Designing a minibinder against a mussel decarboxylase

The target is 2-oxo-4-hydroxy-4-carboxy-5-ureidoimidazoline decarboxylase from Dreissena polymorpha.

Target sequence: MSQKLSIPEVNALGYEEFIDRFGGAVEHGRLVAAAAWSARPFLSASDLHFRFCEFLDQLSQAGKEAVLRMYPDLAGKLANSGGLTEESVREHKAAGLDSLSADEHRTLSELNEAYKTKFGFPFVICARENKKDAIIQGLKRRMENDVRTEAVTGVNEVKKICHLRLQDLAEDSTSKM

Starting binder: RRKYSEEDVANFIIAFIGDDTEFDFEILAEFFSPEYLESFAKALLSSDDLSPKSKKAIRRLLKRLRERLREER

Co-folded model of the target and the binder:
Amino acid sequence: MSQKLSIPEVNALGYEEFIDRFGGAVEHGRLVAAAAWSARPFLSASDLHFRFCEFLDQLSQAGKEAVLRMYPDLAGKLANSGGLTEESVREHKAAGLDSLSADEHRTLSELNEAYKTKFGFPFVICARENKKDAIIQGLKRRMENDVRTEAVTGVNEVKKICHLRLQDLAEDSTSKM
Amino acid sequence: RRKYSEEDVANFIIAFIGDDTEFDFEILAEFFSPEYLESFAKALLSSDDLSPKSKKAIRRLLKRLRERLREER
């Protein structure tokens, strides 16, 4: 990101510019950004994030699963396919997913496929907060959840990813300290 | 539970310009019936204040809504 906006600057944006800037905070999330827009003015960077999270929390089980299906699964991240956003590529590199051994790649691919078969949506984990070993262990632990629990867990990871992406885009007006 | 004004609904419909029409429709259907969205989108489309980009988004939504309503009837 080449520049951040202060919260007063965010509050001064027009609707379409807000959507264009913040619609990627959640993958394919222009509607989530539109929902957040309706809560203007934002009081802080935390309040901005809360408004994204508030919308996600209101979604039914089916809505939560729909959000999760928009995220690249580990197979896409491992292949570094052209379908990844700039934000997702950066997060993939930070987790070390571009430097896996053959055994690690096979293990993740097998676990990822089993996860998708069980739940019907991709495994979502905030890659900026986790190294590859933690991702493997997370897959193993979360495999044991029921589908309703796992959709909530996945959306909580979406919220973490959203938080980090919003921090790249906006900051509180006292940032010079 | 957050409630949305008519202005909010217009903004949701205009945001419906993503490449994944089924995802956007699934999310909108969480909050609004297809009949309501169709009536509202038609009213918006008759407005002279819309950009060509917004009109395109509304027409895409209307196409999907008509398909859904035909399936339900």
């Amino acid at each position: 990101m080449s520049q951040k906006l202060s919260i007063p600057e965010v509050n001064a944006l027009g609707y379409e510019e807000f959507i264009d800037r913040f619609g990627g905070a959640v993958e394919h999330g222009r509607l989530v950004a539109a929902a957040a827009w309706s809560a203007r003015p934002f009081l802080s960077a935390s309040d901005l994030h809360f408004r994204f999270c508030e919308f996600l929390d209101q979604l039914s089980q089916a809505g939560k699963e729909a959000v999760l299906r928009m995220y690249p699964d580990l197979a896409g991240k491992l292949a570094n396919s052209g379908g990844l956003t700039e934000e997702s590529v950066r997060e993939h590199k930070a987790a070390g997913l571009d430097s896996l051994s053959a055994d690690e790649h096979r293990t993740l691919s097998e676990l990822n496929e089993a996860y998708k078969t069980k739940f019907g949506f991709p495994f979502v984990i905030c890659a900026r907060e986790n190294k590859k070993d933690a991702i493997i262990q997370g897959l193993k632990r979360r495999m044991e959840n029921d589908v309703r629990t796992e959709a909530v867990t996945g959306v909580n990871e979406v919220k973490k990813i959203c938080h980090l992406r919003l921090q790249d885009l906006a900051e509180d007006s006292t940032s010079k300290m | 539970r957050r409630k949305y004004s008519e202005e909010d609904v217009a903004n949701f419909i205009i945001a419906f310009i993503g490449d994944d029409t089924e995802f956007d429709f699934e999310i909108l259907a969480e909050f609004f019936s297809p009949e309501y969205l169709e009536s509202f989108a038609k009213a918006l489309l008759s407005s002279d204040d819309l950009s060509p980009k917004s009109k395109k988004a509304i027409r895409r939504l209307l196409k999907r809504l008509r398909e859904r309503l035909r399936e339900e009837r």

All structures and effects on binding here are computed predictions, plausible guesses that have not been measured.

The first candidate, G18K, scores far below the starting design. Gly18, in the binder's first helix, has no consistent target contact, and with lysine there the binder cannot be placed reliably, so no contacts are available to explain the drop.

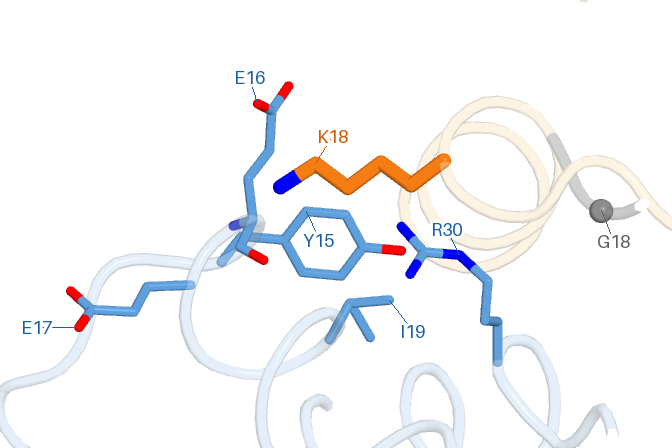
G18K overlaid on the earlier pose near target Tyr15, Glu16 and Arg30, with the old side chain gray, the new one orange and target residues blue. Throughout, dashed lines are the polar contacts of just the one model drawn; the text follows the consensus of the predictions, so the two can differ.

I14L scores above the start and becomes the running best. Binder Ile14 rests against target Tyr15, whereas leucine only grazes it, and binder Phe12 now reaches target Phe55. The benefit may come from how the first helix settles.

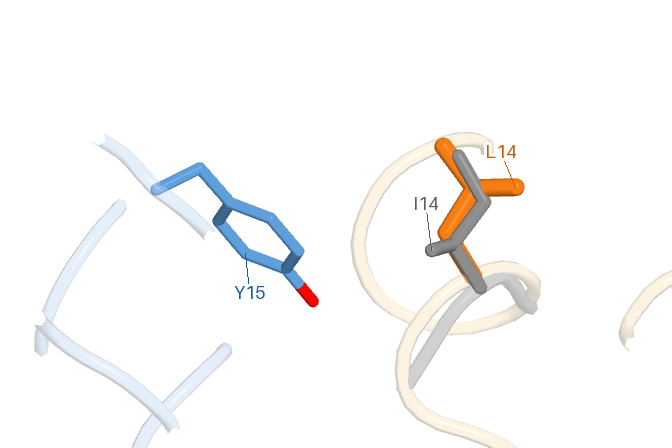
I14L beside target Tyr15.

With E30D, the candidate falls far below the running best. Glu30, in the binder's second helix, lies against target Leu59 and Ser60 and hydrogen bonds to Ser60 and the Gly63 backbone. The shorter aspartate keeps only the bonds to Ser60, and several first-helix contacts also disappear, suggesting that the lost reach matters in this setting.

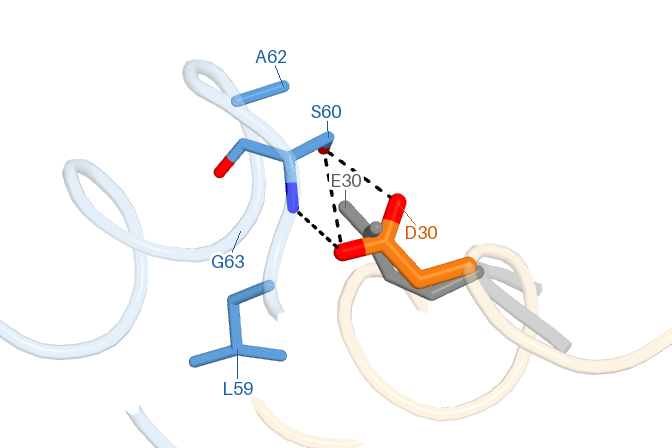
E30D near target Leu59, Ser60 and Gly63.

F23D+E30D scores above the running best, and both swaps carry forward. Binder Phe23 sits on target Ala66, Val67 and Met70. Aspartate stays against Ala66 and Met70 and forms a salt bridge with target Arg69, which binder Glu26 gives up. Binder Asp30 this time retains the packing on Leu59 and Ser60, and binder Asp19 gains a hydrogen bond to target His28. Since E30D alone does badly, F23D appears to make the difference, perhaps by pairing with the positive charge beside this greasy patch.

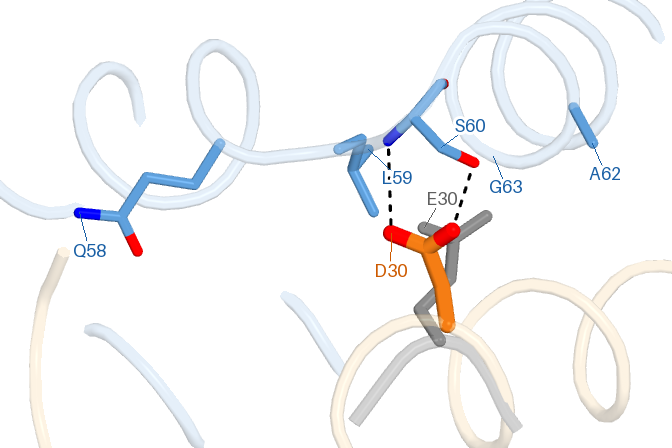
The E30D swap of F23D+E30D, near target Leu59, Ser60 and Gly63.

D8E lands below the running best. Either acid at this first-helix position touches target Ser38, but with glutamate, binder Arg2 loses its hold on target Ala39 and its hydrogen bonds to the Ala35 backbone and the Ser38 side chain. The longer acid may crowd that arginine.

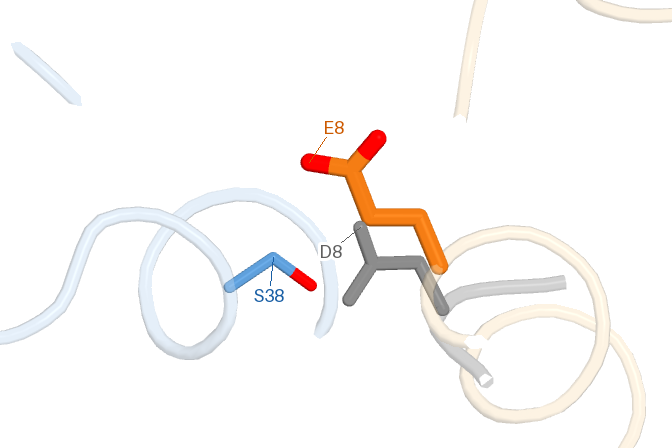
D8E next to target Ser38.

R1Y+N11P scores far below the running best. Tyrosine at the binder's tip only brushes target Gln58, as arginine does. Proline preserves binder Asn11's contacts with target Tyr15 and adds target Trp37, but binder Arg2 loses hydrogen bonds to target Ala35 and Ser38, and binder Asp8 leaves Ser38. Proline could strain the first helix, though neither swap is tested alone.

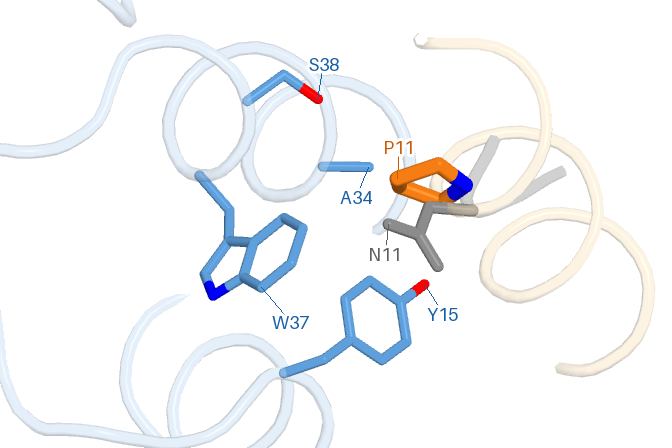
The N11P swap near target Tyr15, Trp37 and Ser38.

Next, N11F+E26D also comes in far below the running best. Binder Phe11 keeps the Tyr15 contacts and reaches target Trp37, while binder position 26 goes from skimming target Ala66 to a salt bridge with Arg69. Against that, the hydrogen bonds from binder Ala15 to target Arg30 and from binder Asp19 to target His28 vanish. Those losses may outweigh the gains, but the two swaps cannot be separated.

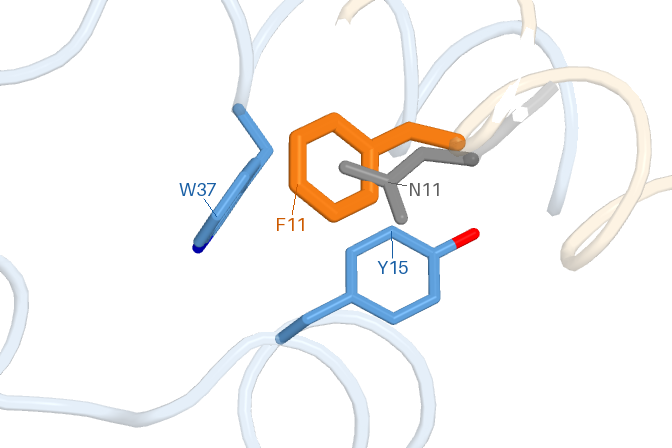
The N11F swap beside target Tyr15 and Trp37.

I27L puts the candidate far below the running best. Binder Ile27 fits among target Leu31, Phe55, Ala66 and Val67. Leucine holds on to Leu31 and Val67 but trades the others for Leu59 and Gly63, and binder Asp30 stops packing against target Ser60. Both side chains are hydrophobic and equal in size, so shape is the likely issue: isoleucine branches closer to the backbone.

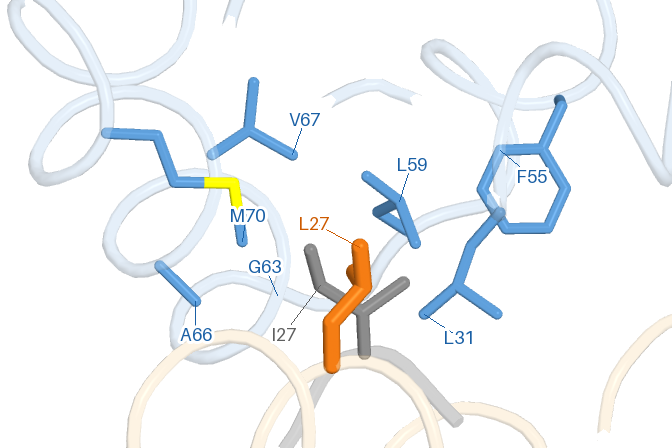
I27L among target Leu31, Phe55, Leu59, Gly63 and Val67.

For D8L+D19N, the score is far below the running best. Binder Asp8 normally touches target Ser38, and Asp19, in the loop between the first two helices, hydrogen bonds to target His28. Removing both negative charges leaves no trustworthy pose, and either swap could be responsible.

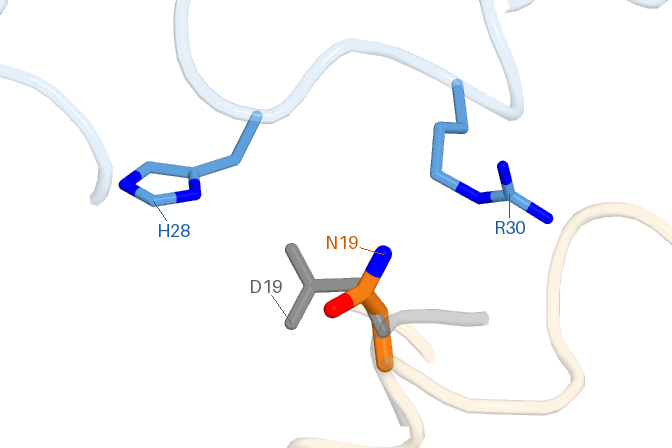
The D19N swap near target His28 and Arg30.

A15E scores far below the running best. Binder Ala15 nestles against target Arg30, with a backbone hydrogen bond between them. An acid might seem a natural partner for arginine, yet the predicted pose becomes unreliable. There may be too little room for glutamate.

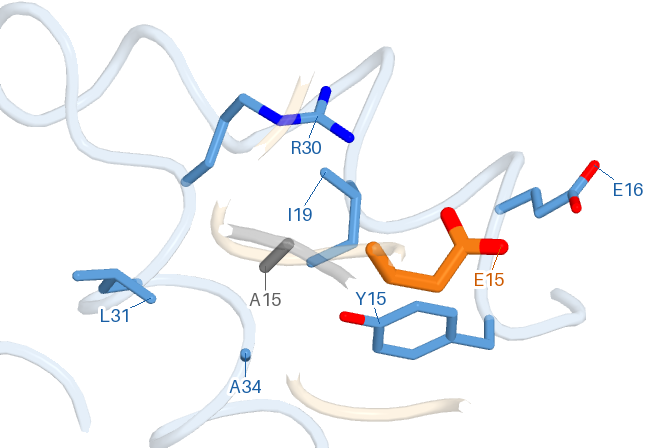
A15E overlaid on the earlier pose, near target Tyr15, Arg30, Leu31 and Ala34.

R1E ends up below the running best. Binder position 1 makes only glancing contact with target Gln58 before and after, but neighboring Arg2 loses its hydrogen bond to the target Ala35 backbone. Reversing the charge may shift this terminal loop.

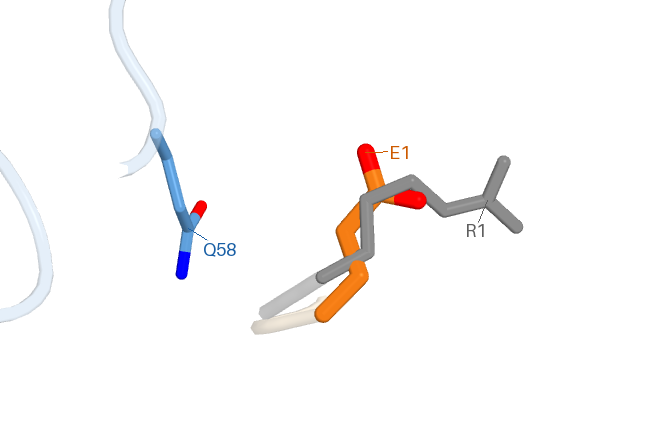
R1E beside target Gln58.

Changing that neighbor, R2Y, also scores below the running best. Binder Arg2 hydrogen bonds to target Ala35 and Ser38 and lies along Ser38 and Ala39, while tyrosine finds no lasting contact. Arginine's reach and hydrogen-bond donors seem worth having despite the like charge of nearby target Arg51.

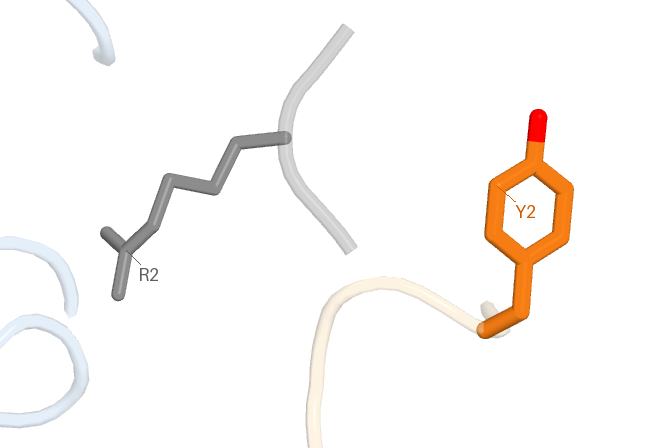
R2Y with the old binder overlaid on the new pose and no target residue close enough to draw.

A15S+D24Y drops far below the running best. Serine keeps binder Ala15's contacts with target Arg30. Binder Asp24 only skirts target His28, Leu31 and Met70, and tyrosine settles onto Met70, while binder Arg2 loses its bond to target Ala35. These small changes do not explain so large a fall or show which swap causes it.

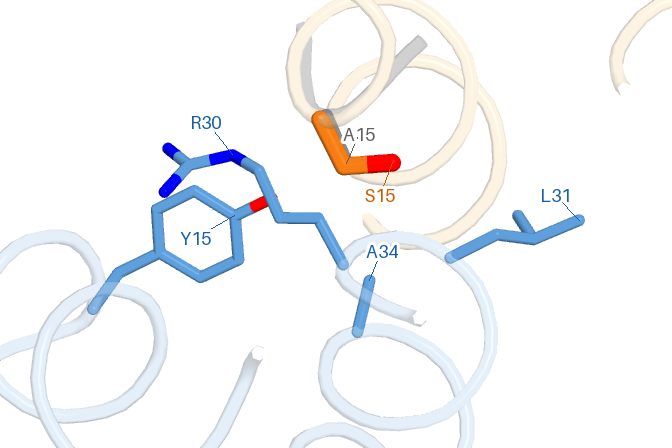
The A15S swap near target Tyr15, Arg30, Leu31 and Ala34.

D24N scores above the running best and replaces it. Where aspartate makes only faint contact, binder Asn24 hydrogen bonds to the target His28 backbone and rests on Leu31 and Met70. The neutral amide can donate a hydrogen bond and is probably easier to bury beside hydrophobic residues than a charged acid.

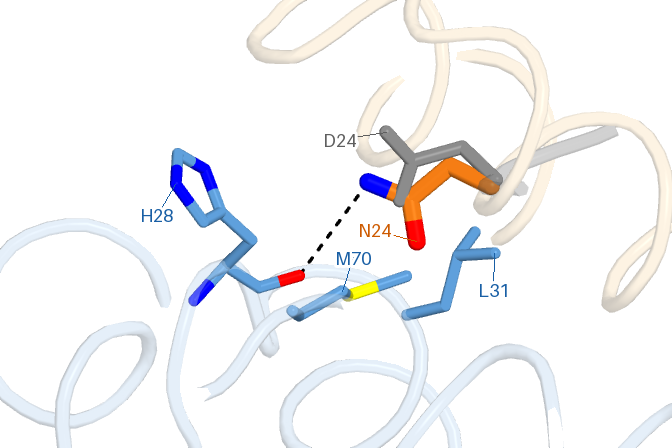
D24N among target His28, Leu31 and Met70.

G18K+I27V scores above the running best, and both swaps are kept. Binder Gly18 hardly reaches target Arg30, but lysine lies against it and forms salt bridges with target Glu16 and Asp20. Binder Val27, branched near the backbone like isoleucine, keeps target Leu31 and Phe55 while releasing Ala66 and Val67, and binder Asp30 regains its packing on target Leu59 and Ser60. G18K alone does very badly in the starting design, so its effect may depend on valine or on the intervening swaps. Neither swap can take sole credit.

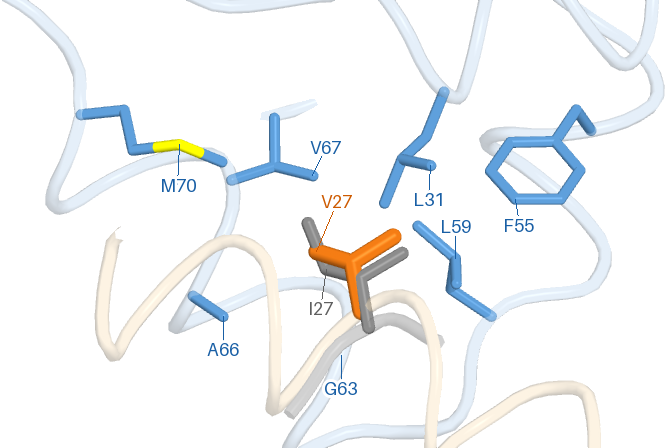
The I27V swap near target Leu31, Phe55, Ala66 and Val67.

That candidate is the best overall. It carries I14L+G18K+F23D+D24N+I27V+E30D and scores far above the start, with a confidently predicted interface.

Final binder: RRKYSEEDVANFILAFIKDDTEDNFEVLADFFSPEYLESFAKALLSSDDLSPKSKKAIRRLLKRLRERLREER

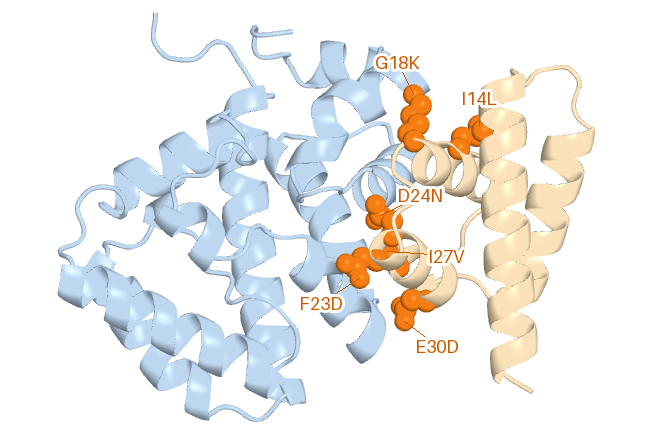
The whole final complex, with the target pale blue, the binder pale orange and side chains that differ from the start as orange spheres.

The predictions favor a hydrophobic center, with binder Phe12, Val27, Leu28 and Phe31 covering target Leu31, Ala34, Ala35, Phe55 and Leu59. Binder position 27 seems to prefer valine or isoleucine, position 15 a small alanine against target Arg30, position 24 a neutral amide by target His28, and position 14 leucine over isoleucine.

Around that center, they favor matched polar partners: binder Arg2 and Asp8 at target Ser38, Asp19 at target His28 and Arg30, and Asp23 at target Arg69. Binder Lys18 facing target Glu16 and Asp20, and binder Asp30 at target Ser60, are favored only in combination with other swaps.

On the binder, the predictions argue against glutamate at 1, 8 or 15, tyrosine at 2 and leucine at 27. They also disfavor the pairs tried with proline or phenylalanine at 11, so Asn11 against target Tyr15 is the safer choice.